Q: How can a nanobody grip a site that mixes exposed strand backbone, small nonpolar patches and acidic side chains? The target is a DUF4873 domain-containing protein from Mycobacteriaceae.

Target: MSEHGTDDDIFDGTAVITAGEFTTESRVRLIGFFNPLDGKFHWQGTIYAKPEGGELRGGTQVIIAVGDTSAQGRITEQTPWGHFSVAGVGAPPYPLSEIELDVAN

Starting nanobody: QVQLVESGGGVVQTGDSLMLSCTVSGHISNIFLMGWFRQTPRKQREFVAAILVKTGFPIYGNSVKGRFTVSRDNAKNMVYLRMNSLKPEDTAVYFCAVLKTTGVRAGDLKAYKYWGQGTQVTVSS

The two are predicted to dock like this:
């Protein structure tokens, strides 16, 4: 799978990331798809913040918020560039197109 | 520079509810968090709750989770703290505070550069 799909399929923008009491504003790049193997909508991507002190690390659960929409995800790994990969299941923290909403239903 | 004014404090009885308000003025663009802290004599200020200004997402201190609610009105530049099921242990001076930096813990006192004067809440037995 191309993690970078078309520009139409990618949310690339500013989000607020919260883990417990820690919170930061960060650029994120997220993409989602319906997974027919498990019948659920999945989303994944990159958080570009580099917080100190291990506040974000593999396994950390985060809330990602864009405007009034938020979703829980989990940090899966730190990338070679020091950013964080994140994934979640269910409705994503960004708005879906009408076609994506029909599938995610 | 940012100016903060708390209001709504007073004397109440155990089990009562009370709502505190904080009015924020001045250079209010780019405020990231609006927080509530409280202090009793001889103790460090304790984190109570904070709200992300942009998204409205609340962050609560452990001692108040489930009893207190933080909310905001961005049109009025106000933040509120609704305190339910008050206990004598909640007696304190309550301070409103804001910060503009991200990548912080909401309870980190040193990250908050702008503070109100405080309002007294006293909970009688």
């Amino acid at each position: 799978m191309s993690e970078h799909g078309t520009d139409d399929d990618i949310f690339d923008g500013t989000a607020v990331i919260t883990a417990g009491e820690f919170t930061t504003e960060s650029r994120v790049r997220l993409i989602g798809f319906f997974n027919p193997l498990d019948g659920k909508f999945h989303w994944q991507g990159t958080i570009y913040a580099k917080p100190e002190g291990g506040e974000l690390r593999g396994g950390t659960q985060v809330i990602i918020a864009v405007g009034d929409t938020s979703a829980q995800g989990r940090i899966t790994e730190q990338t070679p560039w020091g950013h964080f990969s994140v994934a979640g299941v269910g409705a994503p923290p960004y708005p879906l197109s009408e076609i994506e909403l029909d599938v995610a239903n | 520079q940012v100016q903060l004014v708390e209001s709504g404090g007073g004397v109440v009885q155990t089990g009562d509810s009370l709502m505190l308000s904080c009015t924020v003025s001045g250079h209010i663009s780019n405020i990231f968090l609006m927080g509530w802290f409280r202090q009793t004599p001889r103790k460090q200020r304790e984190f109570v709750a904070a709200i992300l200004v942009k998204t409205g997402f609340p962050i609560y201190g452990n001692s108040v989770k489930g009893r207190f609610t933080v909310s905001r009105d961005n049109a009025k530049n106000m933040v509120y703290l609704r305190m339910n099921s008050l206990k004598p242990e909640d007696t304190a001076v309550y301070f409103c505070a804001v910060l503009k930096t991200t990548g912080v813990r909401a309870g980190d006192l040193k990250a908050y550069k702008y503070w109100g004067q405080g309002t007294q809440v006293t909970v009688s037995s």

A: The binder's CDR3 hydrogen-bonds to the backbone of target Glu21 and Thr23, while CDR1 and CDR2 cover the surface around target Val16. Numbering runs sequentially along each chain. All structures and outcomes here are computed, and none is confirmed by experiment. Each step is compared with the reference, the best design so far.

Q: Binder Thr55 rests on target Val16 and Ala65; binder Arg105 touches target Glu21 and salt-bridges target Glu55. What do T55N and R105N do to predicted affinity?

A: They lower it. Asn55 only grazes target Ala65 and Gly67, and the salt bridge disappears, as does binder Gly107's hydrogen bond to target Glu21. Either change could be responsible.

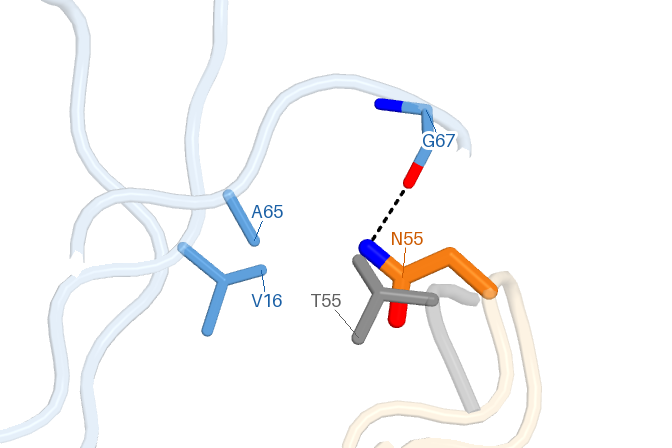
T55N near target Val16, Ala65 and Gly67, with the old side chain gray, the new orange and the target blue. These views use one predicted model apiece and draw its polar contacts as dashes; a bond that most other predictions lack is treated as absent in the text.

Q: Binder Phe32 covers target Val16, Thr23 and Thr24, and binder Ala106 pairs backbones with target Glu21. Are F32N and A106Y predicted to strengthen or weaken binding?

A: To weaken it greatly. The binder has no reliable placement, so lost aromatic packing cannot be separated from possible crowding by tyrosine.

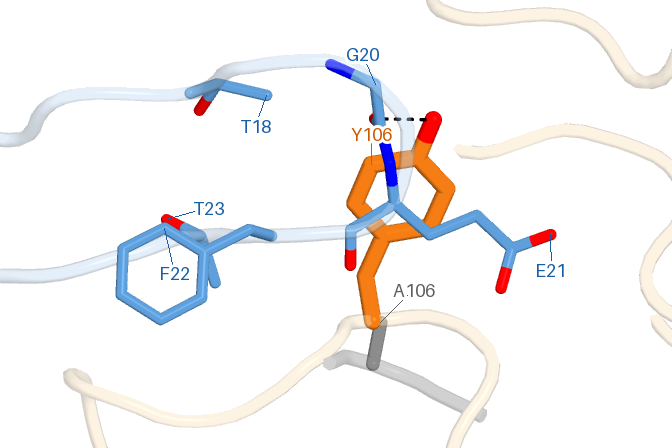
A106Y beside target Glu21, Phe22 and Thr23.

Q: Binder Val104 pairs backbones with target Thr23. Does the V104K variant hold on more tightly?

A: Seemingly not; its predicted grip loosens sharply. The pairing survives, though binder Arg105 stops packing against target Glu55. Valine's preference for strand geometry may matter.

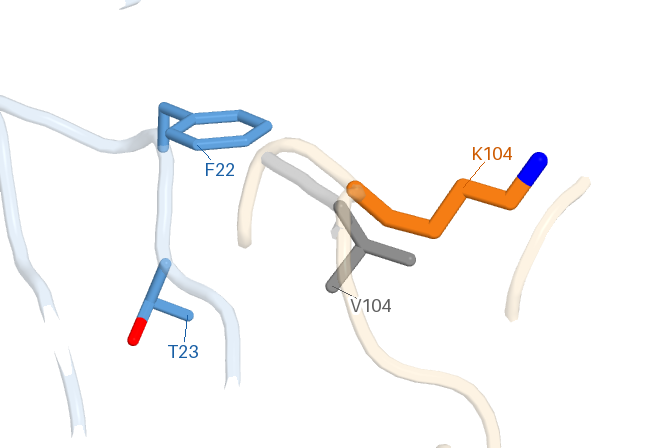
V104K beside target Phe22 and Thr23.

Q: What does F32L, at the ring covering target Val16, Thr23 and Thr24, do to predicted affinity?

A: It lowers it greatly, leaving no dependable pose. Both leucine and asparagine lack the broad, flat ring this surface probably needs.

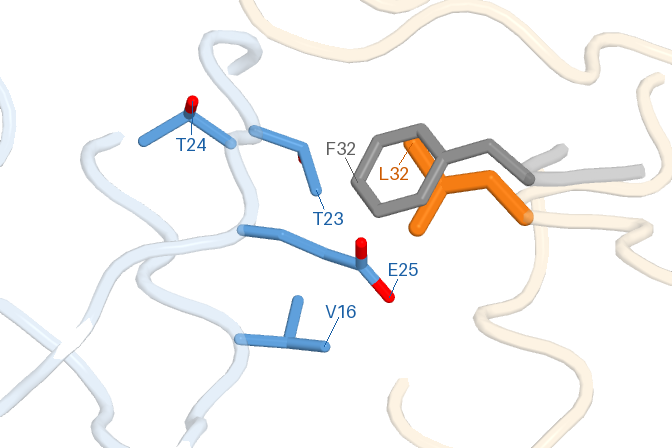
F32L near target Val16, Thr23, Thr24 and Glu25.

Q: Binder Ile59 touches target Thr18, Glu21 and Thr23, and binder Ala106 bonds to Glu21's backbone. Are I59V and A106V predicted to strengthen or weaken binding?

A: To weaken it. Val59 just brushes target Thr18 and Gly20. Val106 keeps its bond and presses on target Glu21, which loses binder Phe47 and Gly107. Shorter reach or added bulk could explain this.

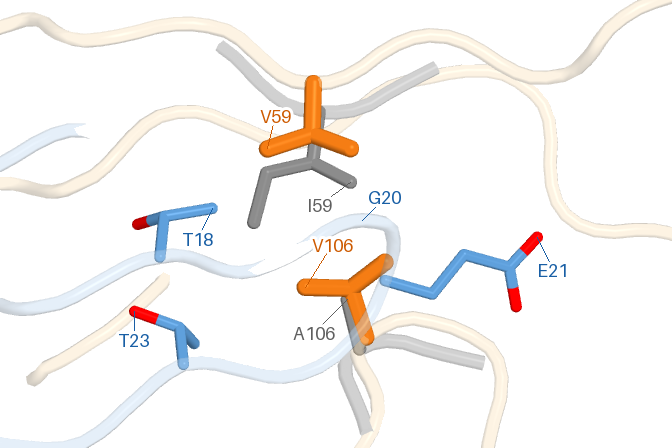
I59V and A106V near target Thr18, Gly20, Glu21 and Thr23.

Q: Binder Phe57 lies on target Thr18 and Ile63, and binder Thr102 on target Thr24 and Glu25. Do F57I and T102Y tighten the hold?

A: Seemingly not; the modelled grip loosens. Ile57 keeps only target Ile63 and Tyr102 only target Glu25, so either loss may contribute.

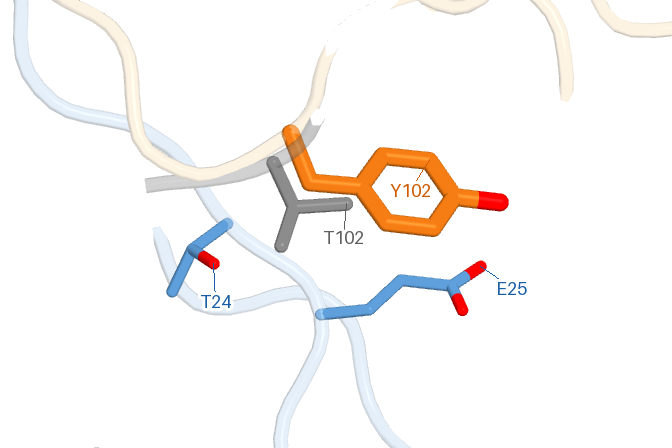
T102Y beside target Thr24 and Glu25.

Q: What does T102K, at that same contact with target Thr24 and Glu25, do to predicted affinity?

A: It lowers it sharply, despite a new salt bridge to target Glu25. Like tyrosine, lysine loses target Thr24, and binder Thr55 slips off target Val16. A compact residue probably fits better.

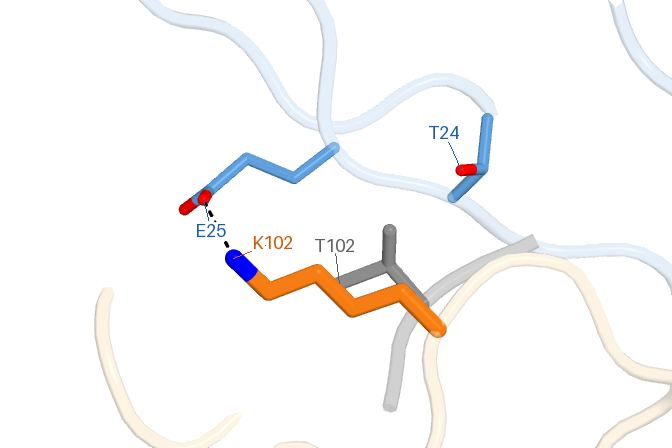
T102K beside target Thr24 and Glu25.

Q: Binder Leu52 contacts target Val16 and Thr23. Is L52I predicted to strengthen or weaken binding?

A: To strengthen it, so L52I enters the reference. Here Ile52 touches only target Val16, and the contacts do not explain the gain.

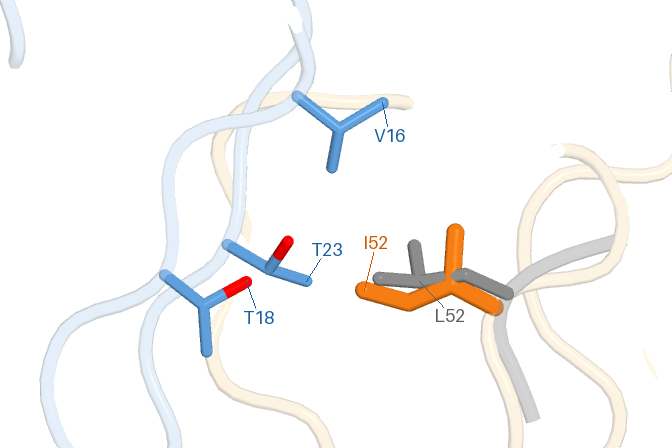
L52I near target Val16, Thr18 and Thr23.

Q: Binder Leu33 sits against target Thr23. Does the L33M variant hold more tightly?

A: Seemingly not; its predicted grip loosens. Met33 still meets target Thr23, now joined by binder Ile52, so no lost contact accounts for it.

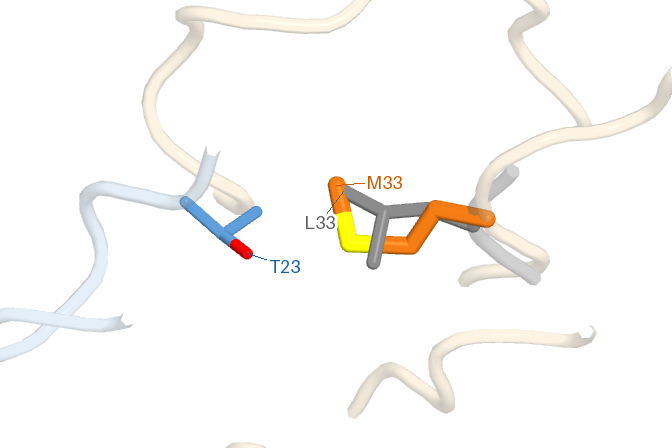
L33M beside target Thr23.

Q: Binder Asn30 has no lasting contact with the target. What does N30S do to predicted affinity?

A: Nothing meaningful, and the reference keeps Asn30. Serine also stays clear, which probably explains the tolerance.

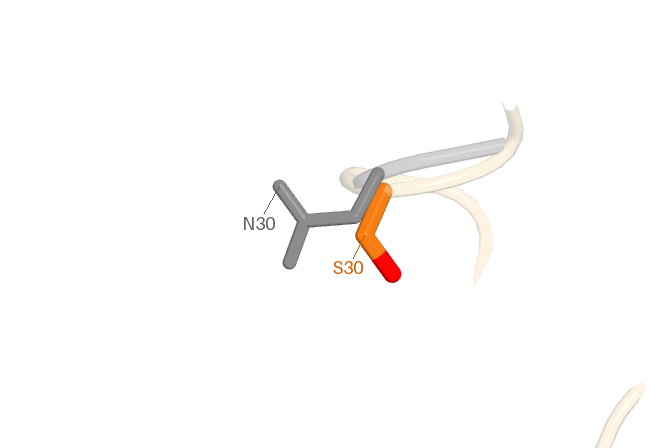
N30S, with no target residue close enough to draw.

Q: Binder Leu33 touches target Thr23, and binder Gly107's backbone bonds to target Glu21. Are L33S and G107D predicted to strengthen or weaken binding?

A: To weaken it greatly. Ser33 loses contact, and Asp107 puts negative charge beside target Glu21. Binder Arg105 shifts toward target Glu21 and Phe22. Lost packing and repulsion are both plausible causes.

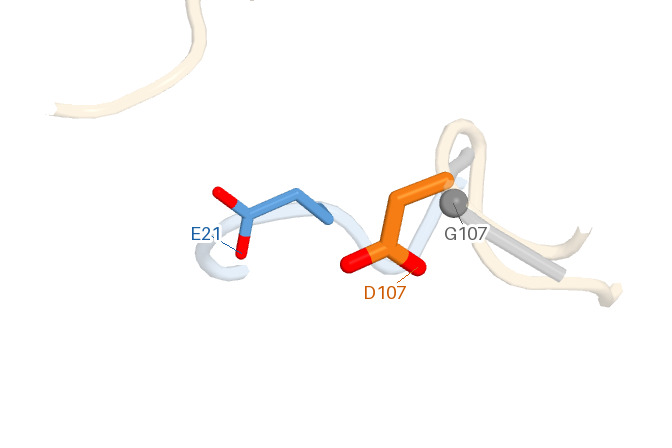
G107D beside target Glu21.

Q: Binder Phe57 covers target Thr18 and Ile63. Does the F57T variant hold more tightly?

A: Seemingly not; its predicted grip stays similar, and the reference keeps Phe57. Thr57 skims target Thr18 and Ala65, but new contacts may compensate, including a salt bridge from binder Arg72 to target Asp68.

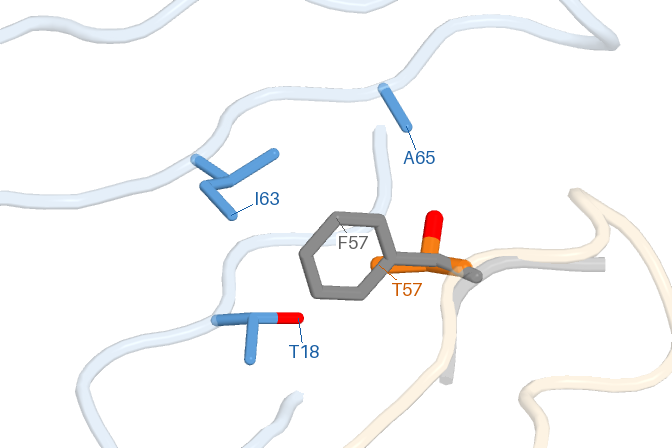
F57T near target Thr18, Ile63 and Ala65.

Q: Binder Thr55 rests on target Val16 and Ala65, and binder Gly103's backbone bonds to target Thr23 and Thr24. What do T55V and G103T do to predicted affinity?

A: They raise it, and both join the reference. Val55 extends its packing to target Gly67. Thr103 gives up the Thr23 bond but packs against target Phe22 and Thr24, hydrogen-bonding to the latter. Binder Thr102 trades packing for backbone pairing with target Glu25. Either change may drive the gain.

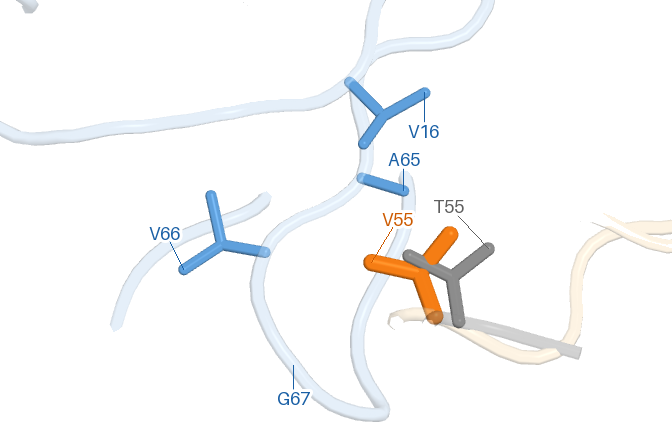
T55V near target Val16, Ala65, Val66 and Gly67.

Q: Binder Thr103 now touches target Phe22 and bonds to target Thr24. Is T103V predicted to strengthen or weaken binding?

A: To weaken it. Valine keeps the packing but loses the hydrogen bond, although binder Thr102's backbone picks one up with target Thr24. Since the shapes are similar, the hydroxyl probably matters.

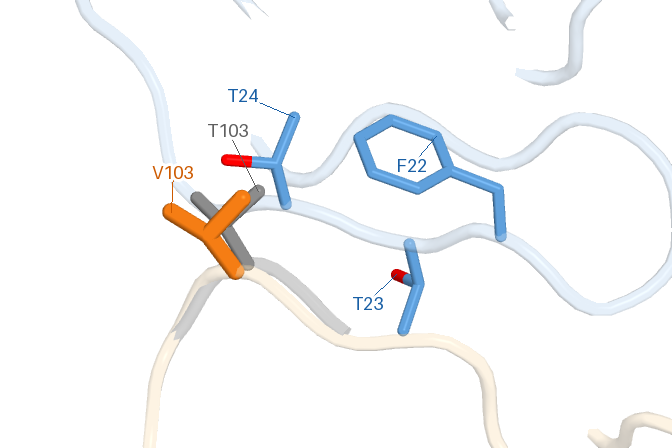
T103V beside target Phe22, Thr23 and Thr24.

Q: Binder Lys54 salt-bridges target Glu25. Does the K54S variant hold more tightly?

A: Seemingly not; its modelled grip stays similar, and Lys54 remains. Serine only grazes target Val16 and Glu25. The bridge may add little because water competes for both charges.

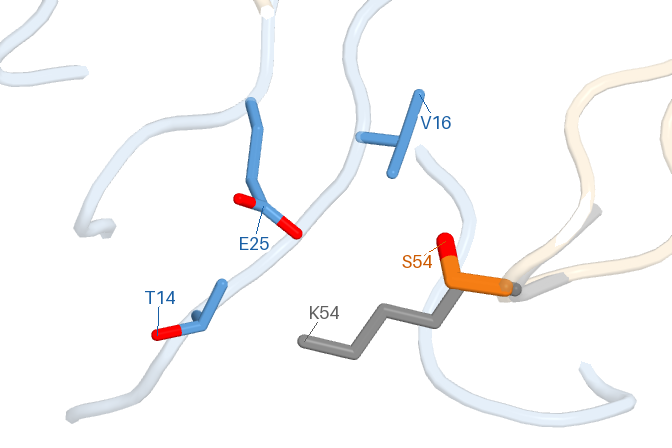
K54S near target Thr14, Val16 and Glu25.

Q: Binder Ala106 pairs backbones with target Glu21. What does A106I do to predicted affinity?

A: It lowers it. Ile106 keeps the bond and touches target Glu21 and Thr23, but binder Leu33 loses Thr23 and binder Ile59 loses both. Bulk probably displaces these neighbours, consistent with the valine and tyrosine variants.

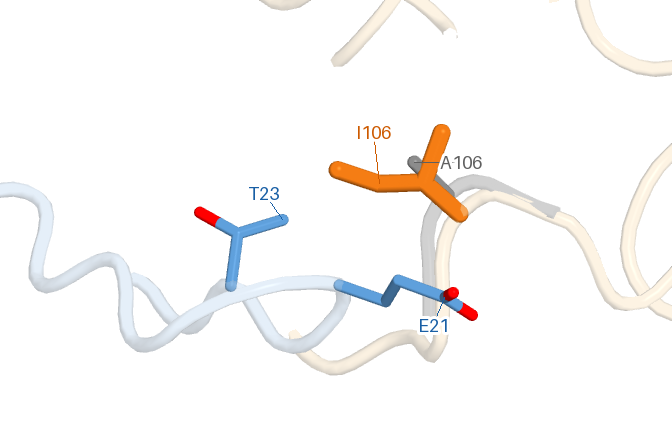
A106I beside target Glu21 and Thr23.

Q: Which design comes out best?

A: The one carrying L52I, T55V and G103T, with a confidently modelled interface and stronger predicted binding than the start.

Final nanobody: QVQLVESGGGVVQTGDSLMLSCTVSGHISNIFLMGWFRQTPRKQREFVAAIIVKVGFPIYGNSVKGRFTVSRDNAKNMVYLRMNSLKPEDTAVYFCAVLKTTTVRAGDLKAYKYWGQGTQVTVSS

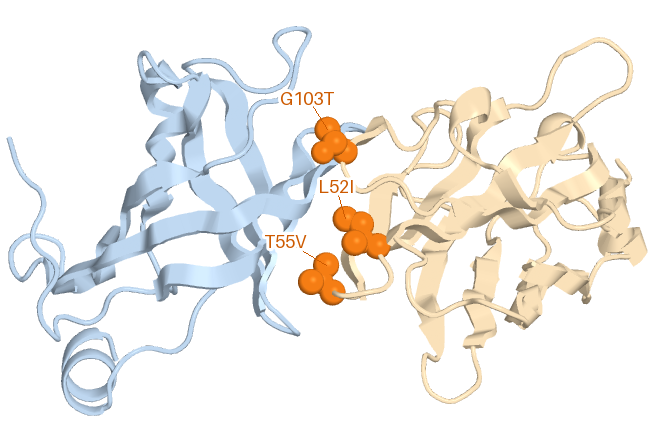
The final complex, target pale blue and binder pale orange, with changed side chains as orange spheres.

Q: What does this target want from a binder?

A: The predictions favor CDR3 backbone pairing along target Glu21, Thr23 and Glu25, with compact threonine at binder position 102, a hydroxyl at 103, valine at 104 and small alanine at 106. Around target Val16 and Thr23, they favor binder Phe32's ring, Leu33 and Ile52. Binder Val55, Ile59, Arg105 and Gly107 are worth keeping, though none was changed alone, while positions 30, 54 and 57 tolerate the small polar replacements tried.

They disfavor removing the ring at binder position 32, bulk at 106 and probably negative charge beside target Glu21. Lysine at binder position 102 or 104 is costly despite the acidic surroundings, so fit appears to count for more than added charge.